Side-chain swaps in a nanobody against ribosomal protein eL14

The surface this nanobody covers on large ribosomal subunit protein eL14 runs from a patch of strands and loops across to the C-terminal helix. It offers small hydrophobic side chains, exposed backbone and several charged residues. All structures and binding outcomes described here are computed predictions, and none comes from an assay.

Target sequence: MTAIEVGRICVKATGREAGKRCVIVDLADKSFVLVTGPKSVTGVRRRRANINHVEPLQDKVEIKRGATDEEVAEALKKLEKQKK

Starting nanobody: QVQLQESGGGLVQAGGSLRLSCTVSGRISSDDFMGWFRQAAGKGREFVAAMVWGGSVTYHTDSVKGRFTISKDSAKNTMYLQMNSLKPEDTAVYYCAHELFGYGAKAASDYDNWGQGTQVTVSS

This is the structural model for those sequences.
Amino acid sequence: MTAIEVGRICVKATGREAGKRCVIVDLADKSFVLVTGPKSVTGVRRRRANINHVEPLQDKVEIKRGATDEEVAEALKKLEKQKK
Amino acid sequence: QVQLQESGGGLVQAGGSLRLSCTVSGRISSDDFMGWFRQAAGKGREFVAAMVWGGSVTYHTDSVKGRFTISKDSAKNTMYLQMNSLKPEDTAVYYCAHELFGYGAKAASDYDNWGQGTQVTVSS
Repeated sequence: MTAIEVGRICVKATGREAGKRCVIVDLADKSFVLVTGPKSVTGVRRRRANINHVEPLQDKVEIKRGATDEEVAEALKKLEKQKK
Repeated sequence: QVQLQESGGGLVQAGGSLRLSCTVSGRISSDDFMGWFRQAAGKGREFVAAMVWGGSVTYHTDSVKGRFTISKDSAKNTMYLQMNSLKPEDTAVYYCAHELFGYGAKAASDYDNWGQGTQVTVSS
């Protein structure tokens, strides 16, 4: 079971960034979330995304609401090490 | 590590259909990407289609949309590429690939494991 929440890993379902992973860093409103790849890691820029345009994955990272791109990149690196 | 084996390639007339299979030995996690790439003679490997293994979203390159469909059978640990309305420009060696963790579905450099390829030749 996957929920839309801070730290949730998603993939972009549509648009120029379709197929790229991103992380939810804030819950803007009932229809939009703030995501980042960050760009340096996945190519997804920090931006608002419609929840219908992302697909939540099983994995998540432990971050606080509003985490910086650097904090997200570090969290993803730690998770990747655990997966390998 | 996963091991991948493609099958189903061959010679087909333009307008025809083929179904490629990719059988996976080993464990695929729900968040992993599985993808199809192809390489025509003298060219680099290009993205064709991909999916998140445990997800519902699929990705196709524009030139194959409406003609090719990626799918899977989880019970058989097998991914498929249904190729309809084949054109001579679809002629290539087709590879299946697996990306642990899944940062990006469309870049060949992101994929960790590759099959050996199956030839698809479309004659006019």

Numbering is sequential along each chain, with no antibody scheme applied. At the start, the nanobody's CDR1 sets Asp31 against target Leu57 and Gln58, and Phe33 against target Val11. In CDR2, Ser56 and Val57 hydrogen bond through their backbones to target Glu55, while Tyr59 lies over target Ala13, Ala18 and Gly19. CDR3 pairs its backbone with target Gly19 and Arg21, and its Phe101 and Tyr103 reach the helix around target Glu80.

The first variant is E99T in CDR3, and predicted affinity rises. Neither glutamate nor threonine holds a steady contact with the target, so the effect appears indirect. Elsewhere, binder Val52 now meets target Leu57, binder Ser56 adds a hydrogen bond to target Glu55, and binder Leu100 rests on target Lys83. A shorter, uncharged side chain may let the loops settle differently. This variant becomes the current lead.

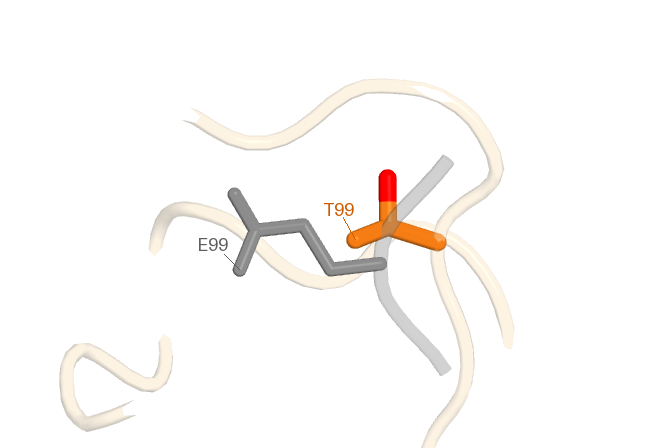
The E99T site, with the old side chain in gray and the new in orange; target residues are blue in close-ups, but none is near enough to draw here. Here and below, any dashes link polar atoms that lie close in one sampled model; only those that persist from model to model count as bonds in the text.

Y59D in CDR2 is expected to reduce affinity sharply. In the current lead, the tyrosine covers target Val11, Ala13, Ala18 and Gly19 and hydrogen bonds to the backbone of target Lys12. With aspartate, the nanobody cannot be placed reliably, so there are no new contacts to read. A short, charged group is probably a poor substitute for a ring on this nonpolar patch. Tyr59 stays.

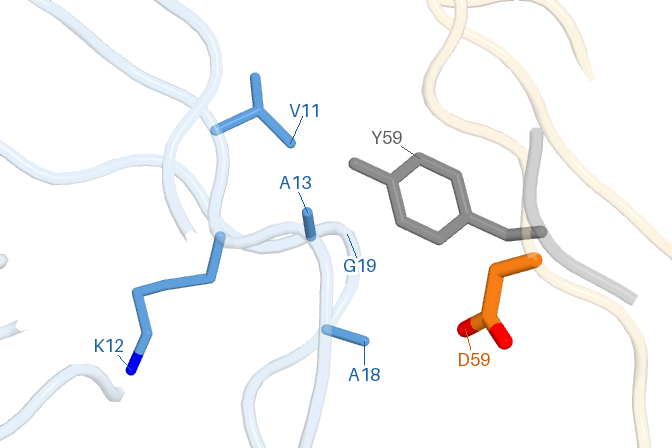
Y59D beside target Val11, Lys12, Ala13, Ala18 and Gly19.

With F33Y in CDR1 and K106L in CDR3 together, predicted affinity falls steeply. Tyr33 keeps the phenylalanine's contacts with target Val11 and Arg21 and adds a hydrogen bond to the backbone of target Gly19. Leu106 only grazes target Ala18, where the lysine makes proper contact. Binder Ser56 also loses a hydrogen bond to target Glu55, and binder Tyr59 leaves target Val11. Either swap could be responsible, and both are dropped. An added hydrogen bond is no guarantee of a better prediction.

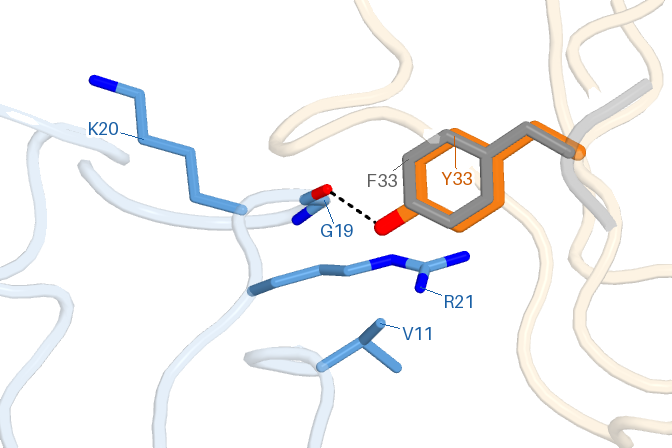
F33Y with target Val11, Gly19, Lys20 and Arg21.

S30A in CDR1 leaves predicted affinity about the same. Serine hardly reaches target Gln58, whereas alanine sits against it, and binder Tyr59 loses contact with target Val11. These changes may offset each other or simply matter little. The current lead keeps serine.

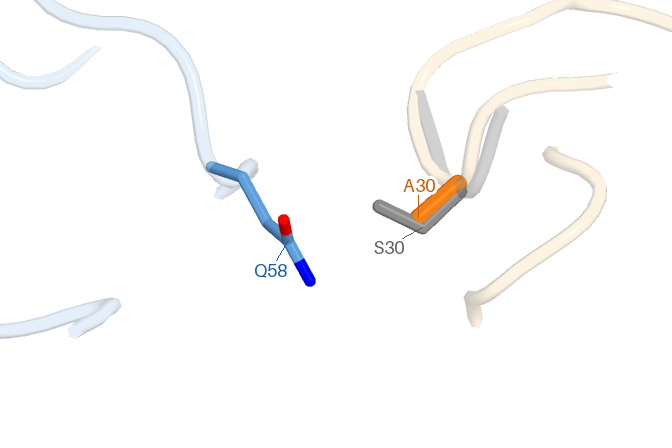
S30A next to target Gln58.

The next variant carries Y59N, which brings a large fall in predicted affinity. Asparagine merely brushes target Ala18, giving up the ring's broad coverage and its bond to the target Lys12 backbone. Binder Val57 picks up target Val11, but binder Val52 leaves target Leu57, and binder Ala105 loses both its packing and its backbone pairing with target Gly19. Since a neutral side chain fares badly too, charge alone is unlikely to explain the aspartate result. The missing ring is the common factor, and Tyr59 is retained.

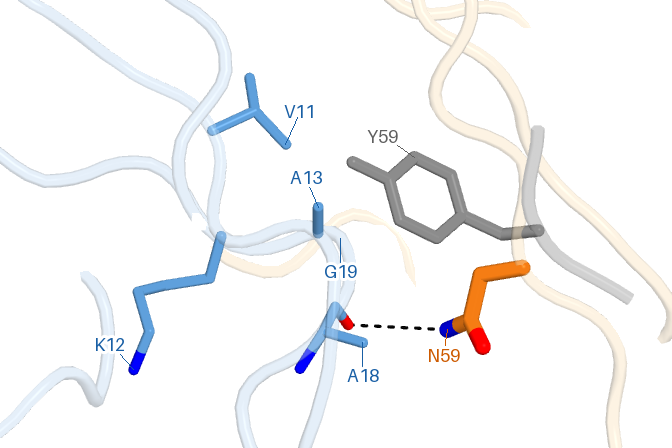
Y59N with target Val11, Lys12, Ala13, Ala18 and Gly19.

For S30T, predicted affinity is essentially unchanged. Threonine adds a methyl group but, like serine, makes only glancing contact with target Gln58. The swap is not carried forward.

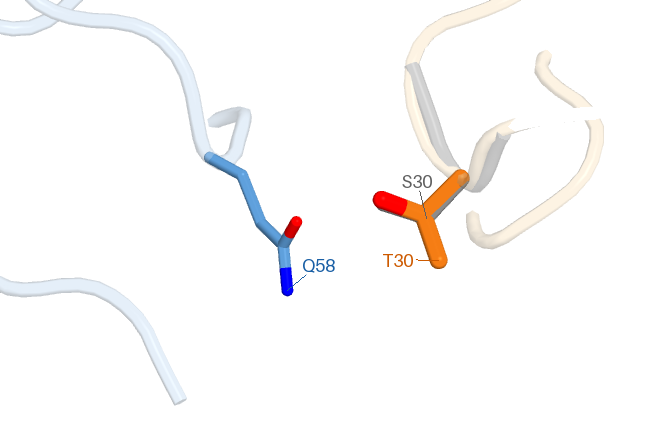
S30T alongside target Gln58.

L100N in CDR3 is expected to enhance affinity. Leucine simply leans on target Lys83, while asparagine hydrogen bonds to that residue's backbone and to target Lys84. Binder Thr99 also gains a bond to target Lys84, and binder Tyr103 settles against target Arg21 and Glu80, although binder Val57 loses its backbone bond to target Glu55. An amide plausibly suits the polar end of the helix, where leucine's side chain cannot satisfy any hydrogen-bonding group. Asn100 joins Thr99 in the current lead.

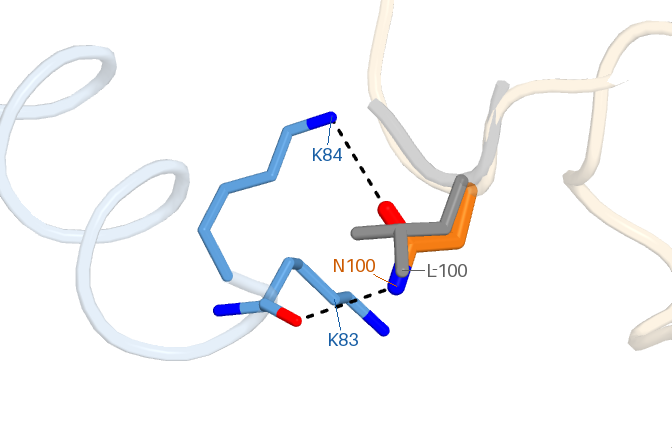
L100N with target Lys83 and Lys84.

G104S and A105I come together in CDR3, and predicted affinity rises. The local contacts look alike before and after: position 104 skims target Gly19 and Lys20, and position 105 lies against target Gly19 and pairs with its backbone. The differences are mostly at target Glu55, which gains packing from binder Val52, a backbone bond from binder Val57 and a hydrogen bond from binder Tyr59, while losing a bond from binder Ser56. Binder Tyr103 also stops packing against target Arg21. Replacing glycine and adding a branched side chain might stiffen the loop, but neither swap can be credited alone. Both enter the current lead.

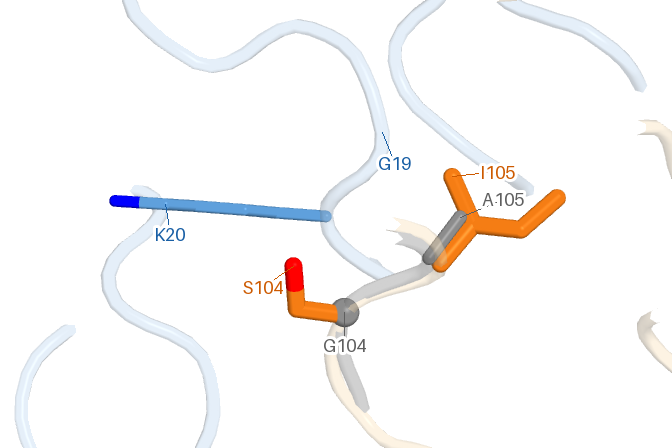
G104S and A105I beside target Gly19 and Lys20.

Combining S30L and F33I in CDR1 is expected to reduce affinity. Leu30 makes fuller contact with target Gln58 than serine does, but Ile33 loses the phenylalanine's hold on target Val11 and only just reaches target Arg21. Isoleucine may lack the reach of a flat ring, though this pair alone cannot assign the loss. Neither swap is kept.

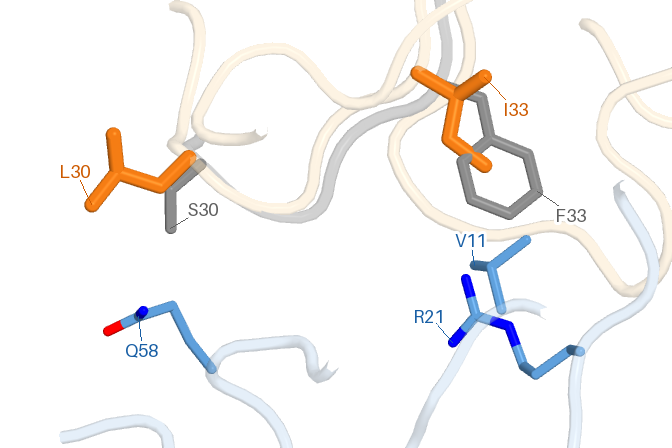
S30L and F33I with target Val11, Arg21 and Gln58.

V57I in CDR2 makes no clear difference to predicted affinity. Isoleucine touches target Ala13 and Glu55 and keeps the backbone bond to Glu55, just as valine does. The extra carbon finds no new partner, and the current lead retains valine.

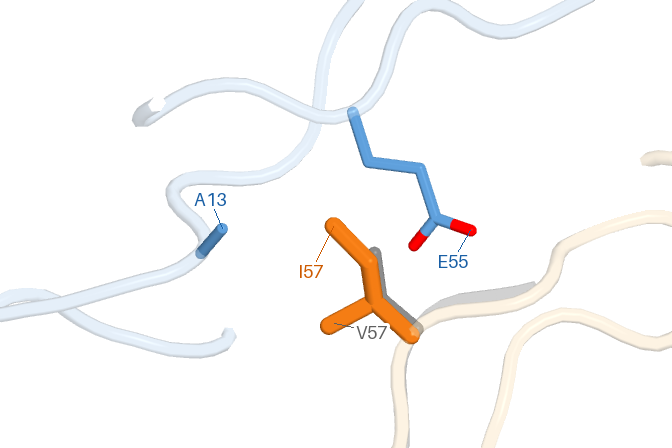
V57I with target Ala13 and Glu55.

With S30L on its own, predicted affinity holds steady. Leucine again rests against target Gln58, which serine scarcely contacts, but this brings no evident benefit and the swap is left out. Because this variant starts from the same lead as the earlier pair, it points to F33I as the likely cause of that pair's loss.

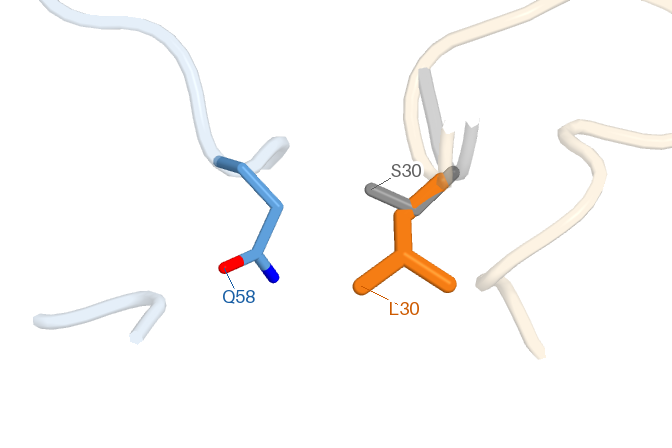
S30L next to target Gln58.

After V52G in CDR2, predicted affinity falls a long way. Valine fits against target Glu55 and Leu57, while glycine has no lasting contact. Binder Ser56 and Val57 lose their backbone bonds to target Glu55, and Val57 also leaves target Ala13. New contacts from binder Phe33 to target Leu57 and from binder Phe101 to target Lys84 do not compensate. The valine seems both to fill space and to support the CDR2 loop, and it stays.

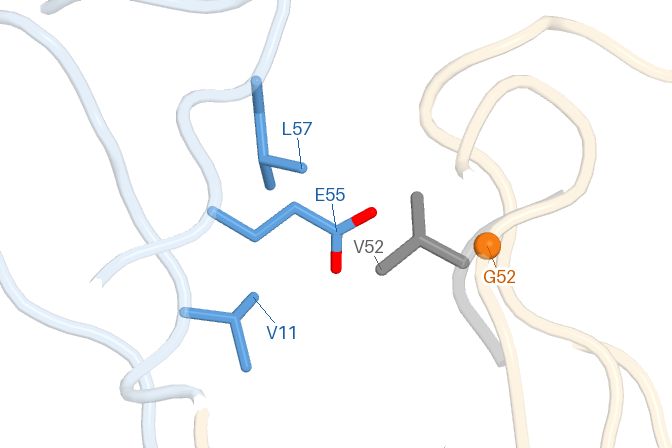
V52G with target Val11, Glu55 and Leu57.

A108V in CDR3 leaves predicted affinity roughly where it is. Neither side chain engages the target consistently, so the added bulk apparently has nothing to act on. The current lead is unchanged.

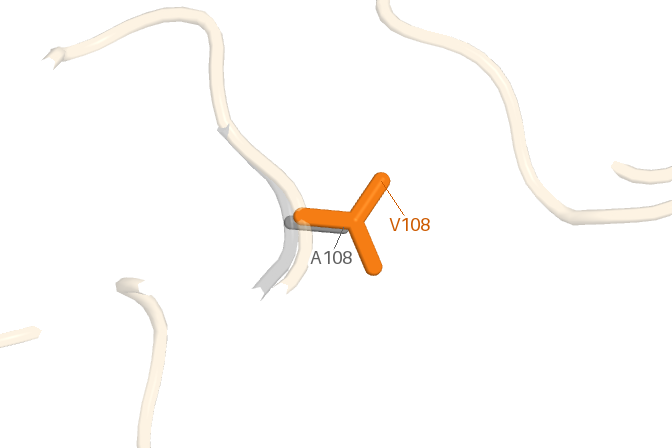
The A108V site, with no target residue near enough to draw.

V52N is expected to reduce affinity. Asparagine gives up the valine's contact with target Glu55 and only grazes target Leu57. As with glycine, binder Ser56 and Val57 lose their backbone bonds to target Glu55 and binder Phe33 picks up target Leu57, while Val57 trades target Ala13 for Val11. The fall is smaller than with glycine, suggesting that some bulk helps but a nonpolar, branched shape fits better. Val52 remains.

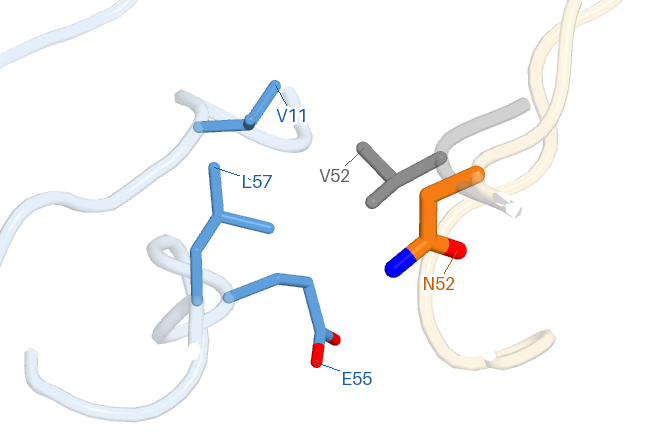
V52N beside target Val11, Glu55 and Leu57.

Pairing D31N in CDR1 with F101R in CDR3 makes predicted affinity fall sharply. Asn31 keeps the bonds to the backbones of target Gln58 and Asp59, replaces a like-charge approach to Asp59 with a hydrogen bond, and bonds through its own backbone to target Arg21. Arg101 loses the phenylalanine's packing against target Arg21, Leu79, Glu80 and Lys83, along with its backbone bond to target Lys84, and puts a positive charge near that lysine. Elsewhere, the binder gains contacts with target Gln58 and Arg21 but loses some with Glu55 and Val11. Losing the ring is the more plausible cause, although neither swap is tested alone. Both are discarded.

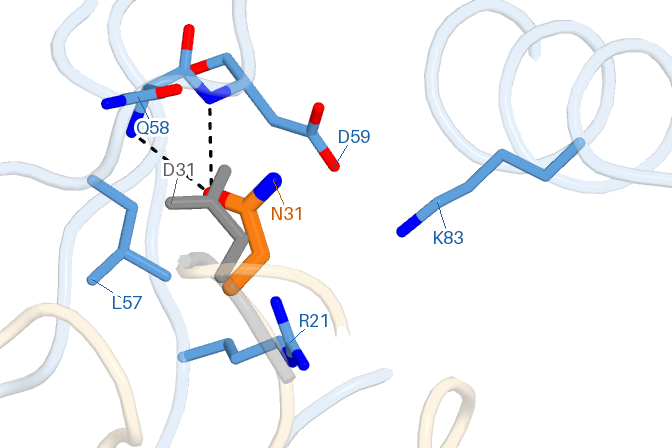
D31N with target Arg21, Leu57, Gln58, Asp59 and Lys83.

With N100R, predicted affinity stays about level. Arginine lies against target Lys83, as asparagine does in the current lead, but lacks the bond to its backbone. That bond therefore seems dispensable, and the earlier gain over leucine may owe more to polarity in general. The current lead keeps Asn100.

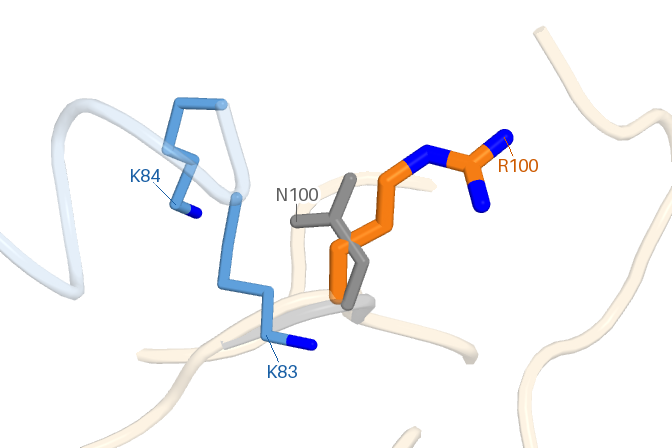
N100R beside target Lys83 and Lys84.

The best design overall carries E99T, L100N, G104S and A105I. Its predicted affinity is far higher than that of the starting nanobody, and its interface is modelled with confidence.

Final nanobody: QVQLQESGGGLVQAGGSLRLSCTVSGRISSDDFMGWFRQAAGKGREFVAAMVWGGSVTYHTDSVKGRFTISKDSAKNTMYLQMNSLKPEDTAVYYCAHTNFGYSIKAASDYDNWGQGTQVTVSS

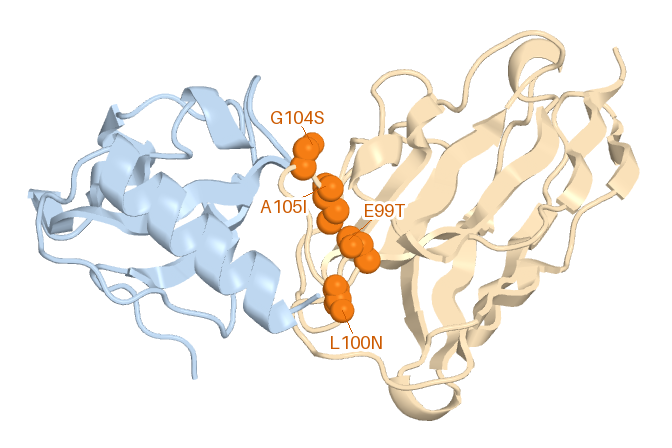
The whole final complex, with the target in pale blue, the binder in pale orange and the side chains that differ from the start as orange spheres.

Against this target, the predictions favor aromatic and nonpolar side chains at the main packing sites. The clearest cases are binder Tyr59, spread over target Val11, Ala13, Ala18 and Gly19, and binder Val52, set against target Glu55 and Leu57. Evidence from paired swaps also supports keeping binder Phe33 on target Val11 and, less directly, binder Phe101 between target Arg21 and the C-terminal helix. Around them, backbone hydrogen bonds tie CDR2 to target Glu55 and CDR3 to target Gly19 and Arg21. Binder Tyr103 covers target Val41, Thr42, Leu76 and Glu80, though no swap tests it.

Near target Lys83 and Lys84, the predictions favor polar binder residues: threonine at 99 and asparagine or arginine at 100, with binder Asp112 forming a salt bridge to Lys84 in the final model. Binder Ser104 and Ile105 are favored as a pair, while positions 30, 57 and 108 tolerate the swaps tried without benefiting. The changes to avoid are short polar or acidic side chains at 59, glycine or asparagine at 52, and probably removal of the rings at 33 and 101.